The target was the small ribosomal subunit protein uS11 from Mycoplasma genitalium, with the sequence: MAKKKKINVPSGLIHVSCSPNNTIVSATDPSGNVLCWASSGTVGFKGFRKKTPYSAGVAADKVAKTVKEMGMGSVKMYLKGTGRGKDTTIRSFANAGITITEINEKTPIPHNGCKPPKRPR

The starting design was a helical minibinder of 92 residues: SLEAFYRRYGFLPNMTAEQWVDQVARLAERGMASSGAMFLLMGIFLAEERGDRRRLREFIRALERHIRRAKDPEHREHLENNLANARFILAQ

Folding the sequences together gives this model.
């Protein structure tokens, strides 16, 4: 905490963990030390706890702004899970002016064409 | 690498919810309350993903005990936020 202004982290890692209801965006330095994080599914305010969690975009914007202030100009992204938070996070970092140098996605492979084929001859 | 990430901060795969919250409190005592809050939320979301309602209840009970004992306002706020998250998930 006391050495924030001394941190110059020109590149880092972004982990995006998605589920249908929640997205966690976290930023680390290349060694894996957590710099900041935010999530969309959290209940963060008394009056809003039961109604409206943060969107994935708001969570991603918070993380992007914070790492930009640390001098981060480029990131590698690791995306996991299903849902729309992945695209939203990519857009948020691009809008913040942060270069995404690599996207690593571990989304489960969908089973395309589960229907039996209609057999002609 | 995700497993190494958890282990770096003292989280092991066979921990109970109570042990998990105990470790979060230890991180807060070391001035790492924000990282502790992140790991607490990750543990709660993992229980949600598995549909493990008993573990969610265990988290809630552990959180309630820790909130009553917490001396650091930042740590207490993090515990309260995650208690609300666990309760919201369980109510679904």
């Amino acid at each position: 905490m006391a050495k924030k202004k001394k941190i110059n982290v020109p590149s880092g890692l972004i982990h995006v963990s998605c589920s249908p209801n929640n997205t966690i965006v976290s930023a680390t330095d290349p060694s894996g030390n957590v710099l900041c994080w935010a999530s969309s599914g959290t209940v963060g305010f008394k009056g809003f706890r039961k109604k409206t969690p943060y969107s994935a975009g708001v969570a991603a914007d918070k993380v992007a702004k914070t790492v930009k202030e640390m001098g981060m100009g480029s990131v590698k992204m690791y995306l996991k899970g299903t849902g729309r938070g992945k695209d939203t996070t990519i857009r948020s970092f691009a809008n913040a002016g942060i270069t995404i140098t690599e996207i690593n996605e571990k989304t489960p492979i969908p089973h395309n064409g589960c229907k039996p084929p209609k057999r002609p001859r | 690498s995700l497993e190494a990430f958890y282990r770096r901060y003292g989280f092991l795969p066979n921990m109970t919810a109570e042990q998990w919250v105990d470790q979060v409190a230890r991180l807060a005592e070391r001035g790492m309350a924000s990282s502790g809050a992140m790991f607490l939320l990750m543990g709660i979301f993992l229980a949600e993903e598995r549909g493990d309602r008993r573990r969610l209840r265990e988290f809630i009970r552990a959180l309630e005990r820790h909130i009553r004992r917490a001396k650091d306002p930042e740590h207490r706020e993090h515990l309260e936020n995650n208690l609300a998250n666990a309760r919201f998930i369980l109510a679904q």

The site lay on the target's strands, which presented His15, Ile24, Trp37, Tyr78 and Lys80 among small polar side chains. It also took in the loops around Asn21, Val34 and Thr82 and a helical stretch carrying Lys50 and Lys51. All structures and outcomes were computed from models of the complex, and none was measured.

Trial 1 put isoleucine in place of Phe5 and leucine in place of Arg8 in the binder's first helix, and proline in place of Glu48 in its third. The starting design, which served as the running best, could not be placed reliably on the target, so its residues had no assignable contacts. The swaps were predicted to be detrimental to binding. The variant's placement was also uncertain. Proline may have disturbed the helix, but its effect was not isolated.

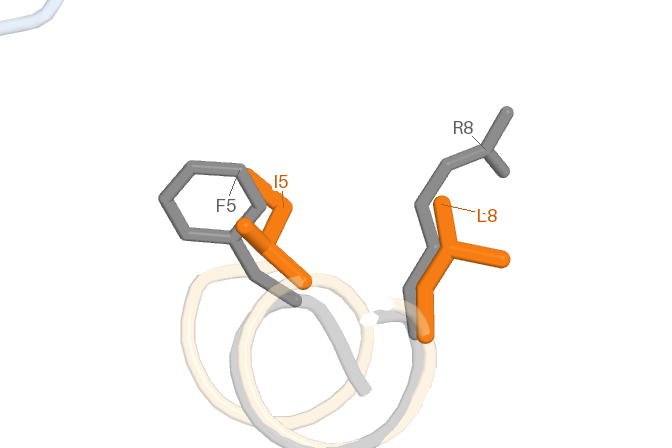
Isoleucine in place of Phe5 and leucine in place of Arg8, with the old binder laid onto the new pose; old side chains are gray, new ones orange and target residues blue, though none is near enough to appear here. Each close-up shows one of several predicted models, with close polar atoms joined by dashes; the description keeps to bonds found in a majority of the models.

Trial 2 put tryptophan in place of Met38, a third-helix residue with no defined partner. In the prediction, this form performed worse than the running best. It did not dock convincingly, so no contact explained the result.

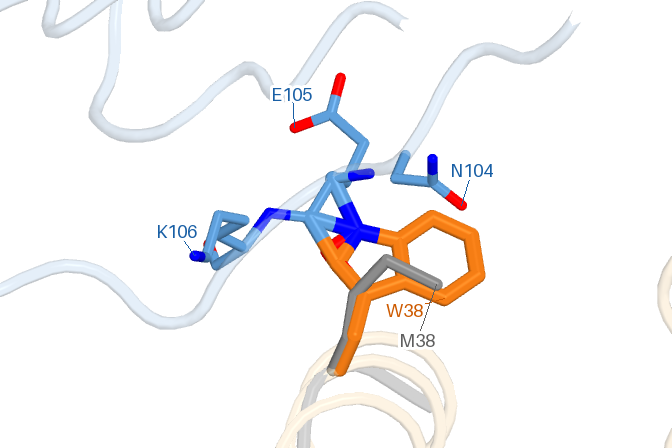
Tryptophan in place of Met38, with target Asn104, Glu105 and Lys106 and the old binder laid onto the new pose.

Trial 3 combined lysine in place of Arg8, asparagine in place of Ser34 and glutamate in place of Phe88, in the first, third and fifth helices respectively. When these swaps were modeled, the complex was essentially unaffected. With the pose still unresolved, this said little about what the positions tolerated.

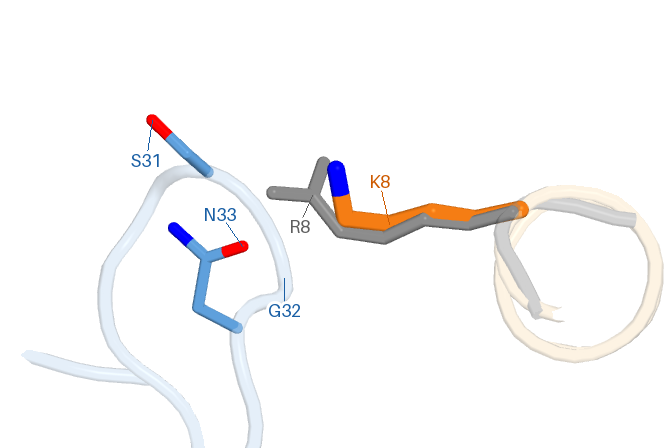
Lysine in place of Arg8, with target Ser31, Gly32 and Asn33 and the old binder laid onto the new pose.

Trial 4 altered the third helix, with isoleucine in place of both Ser34 and Met38 and glutamine in place of Glu48. The set was predicted to harm binding. No dependable interface emerged, and no single swap could be blamed.

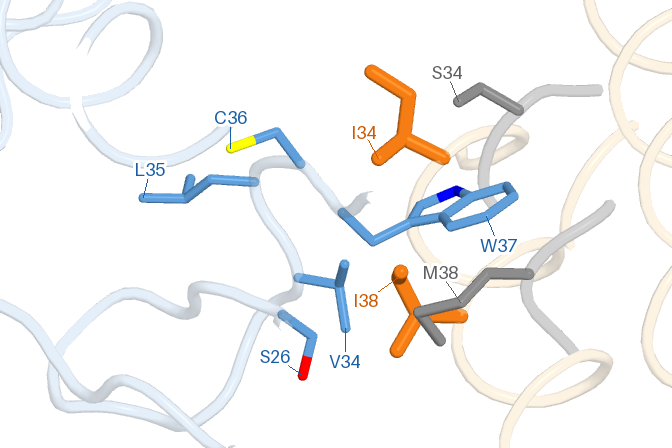
Isoleucine in place of Ser34 and Met38, with target Ser26 and Val34 through Trp37.

Trial 5 put lysine in place of Phe88 in the fifth helix. This form was computed to perform on a par with the running best, and its position on the target remained unsettled.

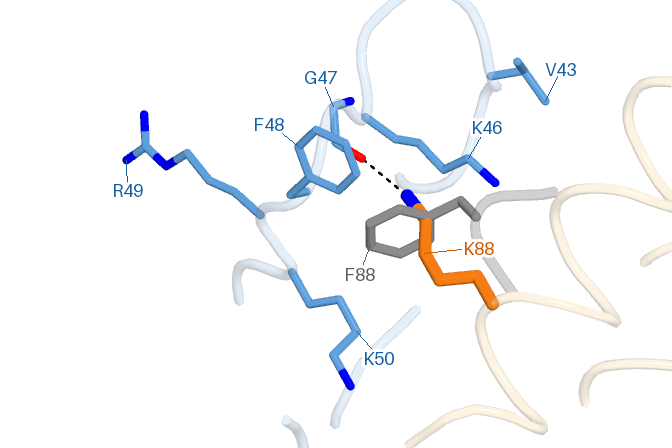
Lysine in place of Phe88, with target Val43 and Lys46 through Lys50.

Trial 6 put aspartate in place of Leu41 in the third helix. When the swap was modeled, the complex was destabilized. Aspartate is short, charged and a poor helix former, which may have mattered, but there were no trustworthy contacts to inspect. The starting design remained the running best.

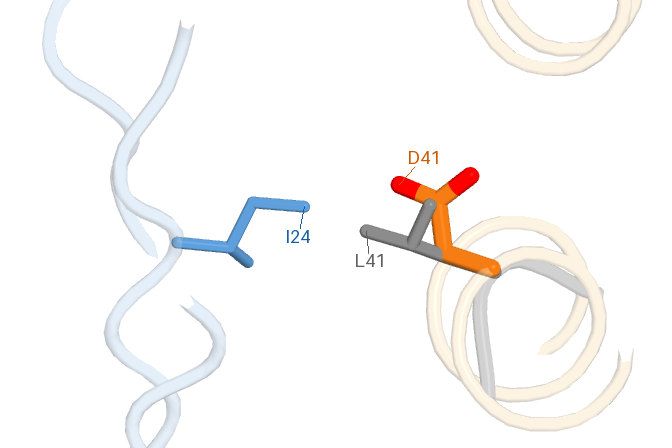
Aspartate in place of Leu41, with target Ile24 and the old binder laid onto the new pose.

Trial 7 put methionine in place of Phe45, one turn further along the same helix. The swap was predicted to be highly beneficial for binding and was carried forward. The binder now took a well-defined pose, with Met45 lying against target Ser17, Cys18, Ser19, Asn22 and Ile24. A flexible, unbranched side chain probably fitted this patch of mostly small residues better than a rigid ring.

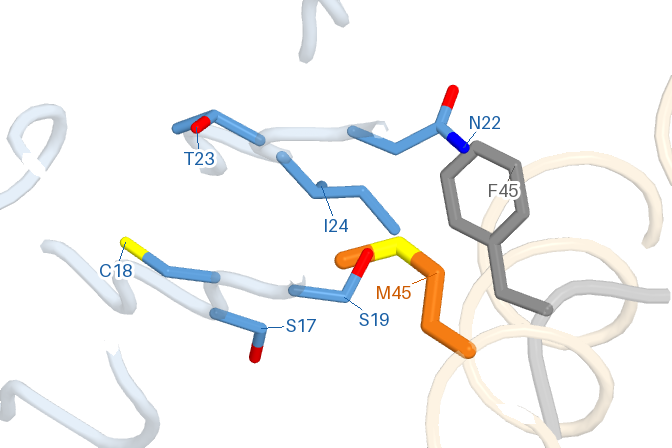
Methionine in place of Phe45, with target Ser17 through Ser19 and Asn22 through Ile24.

Trial 8 put lysine in place of Phe5, whose ring rested on target His15, Thr28 and Val34. The lysine form was predicted to perform far worse than the running best. The defined pose was lost, suggesting that the ring anchored the first helix in a way a flexible, charged side chain could not.

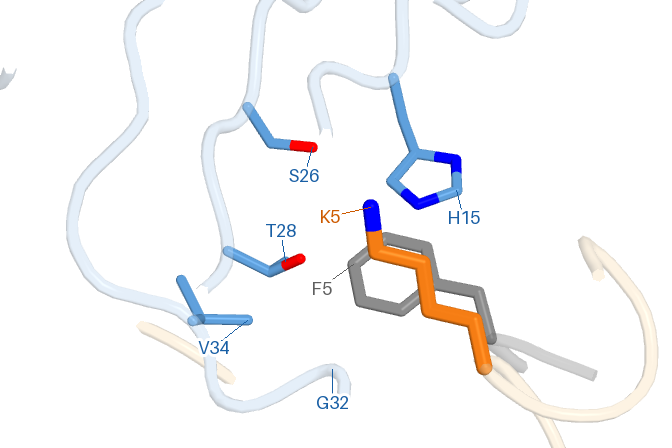
Lysine in place of Phe5, with target His15, Ser26, Thr28 and Val34 and the variant laid onto the earlier pose.

Trial 9 put phenylalanine in place of Leu2, a first-helix residue that touched target His15 and Lys80. The modeled complex was greatly stabilized, and the swap was kept. Phe2 retained those partners and also reached target Tyr78 and Leu79, so the larger ring probably covered the strands more fully. Binder Tyr6 gained a hydrogen bond to target Lys80, while binder Arg8 lost one to the backbone of target Gly32.

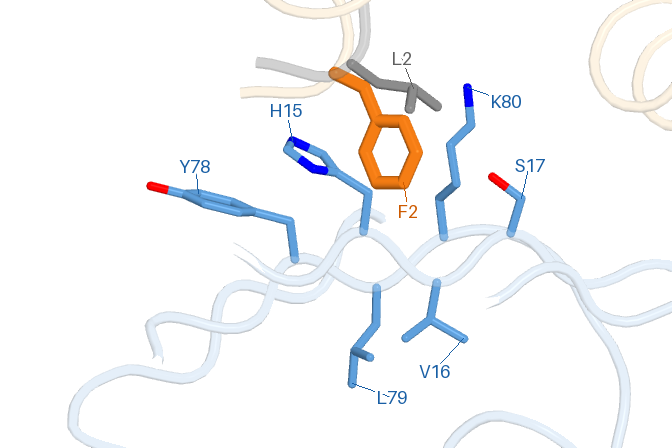
Phenylalanine in place of Leu2, with target His15 through Ser17 and Tyr78 through Lys80.

Trial 10 put isoleucine in place of Ser34, which hydrogen-bonded to target Trp37 through both its backbone and its side chain. Relative to the running best, the swap was predicted to weaken binding. Ile34 kept the backbone bond and leaned on the tryptophan, but the added packing apparently did not make up for the lost hydroxyl bond.

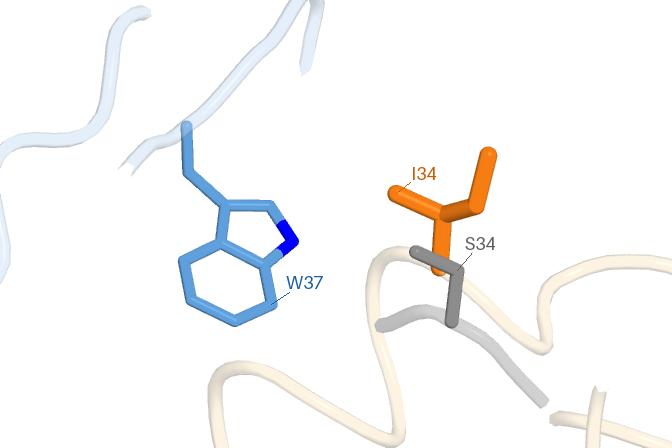
Isoleucine in place of Ser34, with target Trp37.

Trial 11 combined histidine in place of Phe5, leucine in place of Met45 and valine in place of Asn85. Phe5 touched target His15, Thr28 and Val34, Met45 covered the target patch around Cys18, and Asn85, in the fifth helix, had no consistent partner. This form was computed to perform far worse than the running best. His5 stayed on target His15 and hydrogen-bonded to Ser26 but left Thr28 and Val34. Leu45 no longer reached target Ser17 or Cys18, Val85 only grazed target Asn22, and binder Tyr9 lost its bond to the backbone of target Gly32. Reduced packing at positions 5 and 45 was a plausible cause, although the swaps were not separated.

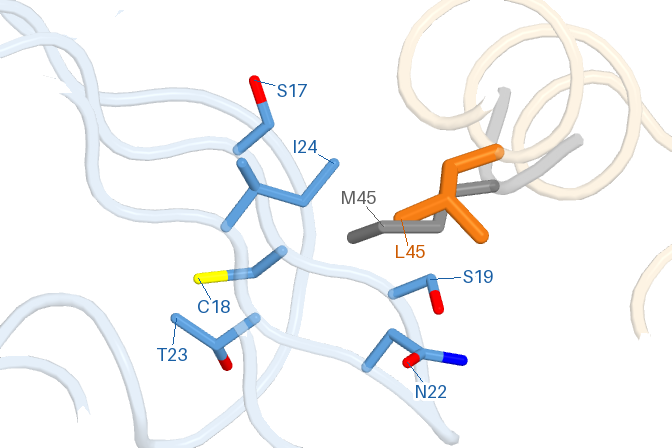
Leucine in place of Met45, with target Ser17 through Ser19 and Asn22 through Ile24.

Trial 12 put isoleucine in place of Ser1, glutamine in place of Arg8 and histidine in place of Glu48. Ser1 brushed target His15 and Tyr78. Arg8 lay along and hydrogen-bonded to the target loop from Ser31 to Asn33, while Glu48 bonded to target Ser19 and Asn21 and rested on Pro20. When the swaps were modeled, the complex was strongly destabilized. Ile1 settled against target Tyr78, but Gln8 lost target Ser31 and His48 kept only a faint contact with target Asn21. Binder Phe2, Tyr6 and Met45 also lost interactions with target Leu79, Lys80 and Cys18, respectively. Together, the missing polar contacts may have loosened the wider interface.

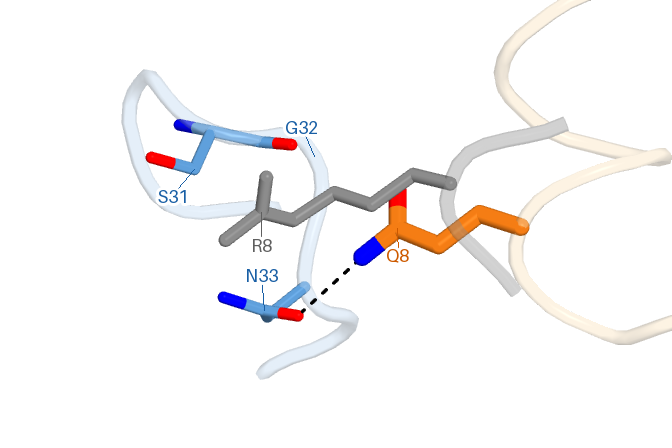
Glutamine in place of Arg8, with target Ser31, Gly32 and Asn33.

Trial 13 put asparagine in place of binder His78, a fifth-helix residue without a persistent target contact. The swap was predicted to be neutral for binding and was not kept. Asn78 likewise had no regular partner, which probably explained the result, although binder Phe88 picked up a contact with target Thr42.

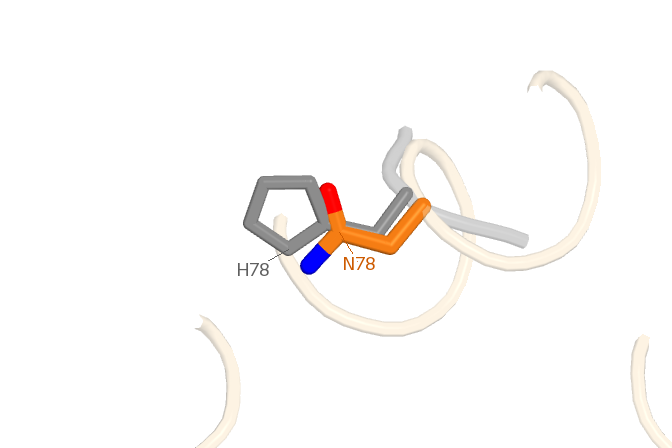
Asparagine in place of His78, with no target residue near enough to be drawn.

Trial 14 put isoleucine in place of Ser35 and aspartate in place of Leu46 in the third helix, with aspartate in place of Asn85 in the fifth. Ser35 lightly touched target Val34 and Trp37, and the other two made no lasting contact. This form was predicted to perform better than the running best, and all three swaps were carried forward. Ile35 packed against target Val34, while Asp46 and Asp85 formed salt bridges with target Lys80 and Lys50, respectively. Binder Phe5, Glu49 and Phe88 added contacts with target Ser26, Thr82 and Gly47, in that order. Binder Tyr9 lost its bond to target Gly32, and binder Ala37 left target Trp37. Charge pairing and closer packing may both have helped, but no swap could be credited alone.

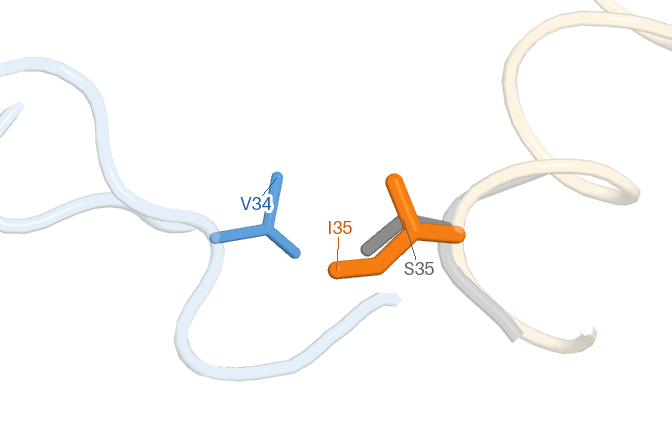
Isoleucine in place of Ser35, with target Val34.

Trial 15 put histidine in place of Tyr9, a first-helix residue that lay against target Val34 and hydrogen-bonded to its backbone. The modeled complex was about as stable as before, and tyrosine stayed. His9 bonded to the backbone of target Gly32 instead, perhaps a comparable hold on the same loop. Binder Phe88 lost its contact with target Gly47, and binder Gln92 its bond to target Lys51.

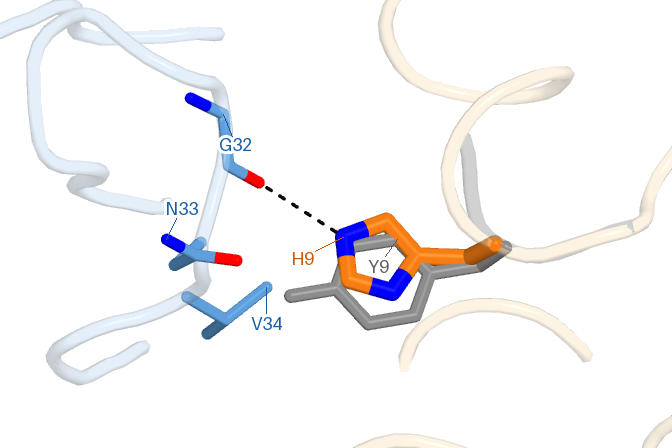
Histidine in place of Tyr9, with target Gly32, Asn33 and Val34.

Trial 16 put glutamate in place of Leu41, which touched target Ile24. The swap was computed to be neutral for binding and was not adopted. Glu41 kept that contact, reached target Trp37 and hydrogen-bonded to target Asn22 and Ser39, while binder Ala37 regained its contact with the tryptophan. These gains may only have offset the cost of partly burying a charge. Glutamate is longer and suits a helix better than the aspartate of trial 6, though the two were tried in different backgrounds.

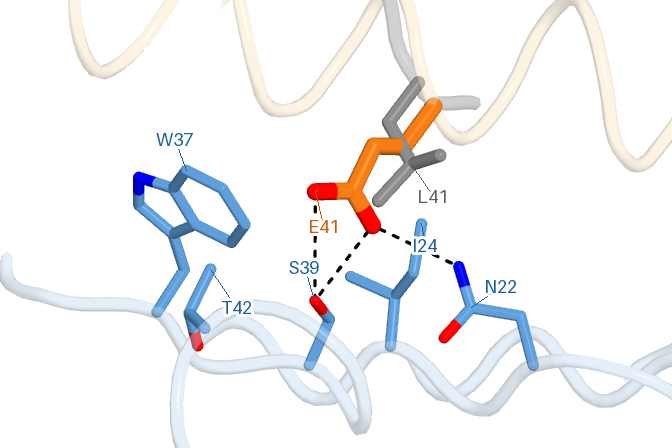
Glutamate in place of Leu41, with target Asn22, Ile24, Trp37 and Ser39.

Trial 17 put alanine in place of Ser1, which skimmed target His15 and Tyr78 from the binder's amino terminus. The alanine form was predicted to perform on a par with the running best, so serine stayed. Ala1 made the same marginal contacts, suggesting that the hydroxyl contributed little.

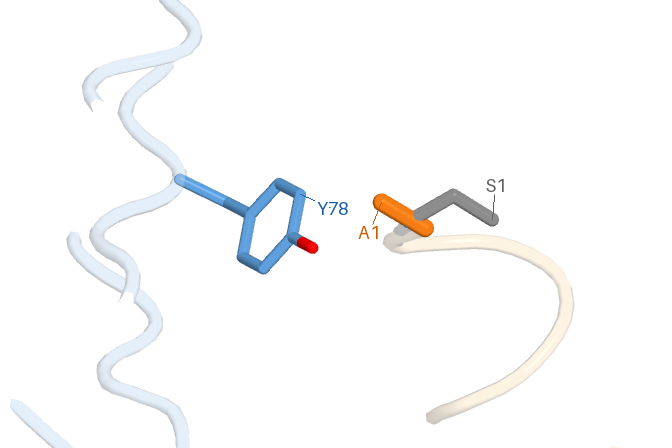
Alanine in place of Ser1, with target Tyr78.

The best design overall came from trial 14. It carried phenylalanine in place of Leu2, isoleucine in place of Ser35, methionine in place of Phe45, and aspartate in place of both Leu46 and Asn85. Its interface was modeled with confidence, and its predicted binding was far better than that of the start. Its sequence was: SFEAFYRRYGFLPNMTAEQWVDQVARLAERGMASIGAMFLLMGIMDAEERGDRRRLREFIRALERHIRRAKDPEHREHLENNLADARFILAQ

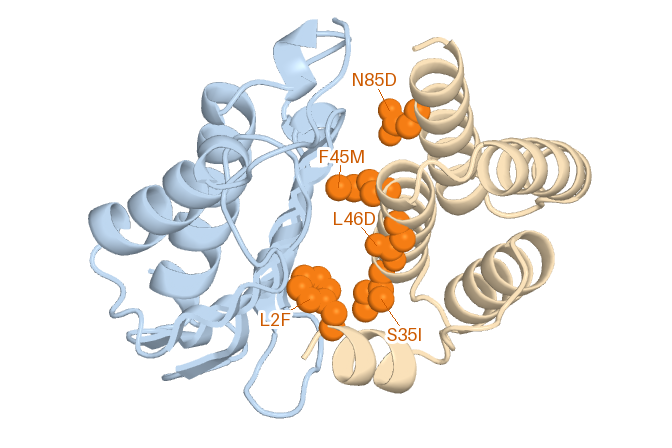
The whole final complex, with the target pale blue, the binder pale orange and the side chains that differ from the start as orange spheres.

Against this target, the predictions favored close packing on the strands from the binder's first and third helices. Single swaps gave the clearest support to flexible methionine at position 45, by target Cys18 and Ile24, and to phenylalanine at positions 2 and 5, which covered target His15 and extended toward Lys80 and Val34. Around this core, they favored hydrogen bonds from binder Ser34 to target Trp37 and, on evidence from combined swaps only, from Arg8 to target Ser31 and Asn33 and from Glu48 to target Ser19 and Asn21. Aspartates at positions 46 and 85, facing target lysines, were favored as a group with isoleucine at 35. Positions 1, 9, 41 and 78 each accepted an alternative without predicted gain. The predictions argued against phenylalanine at 45, lysine at 5 and isoleucine at 34 and, less firmly because the poses were uncertain, against tryptophan at 38 and aspartate at 41.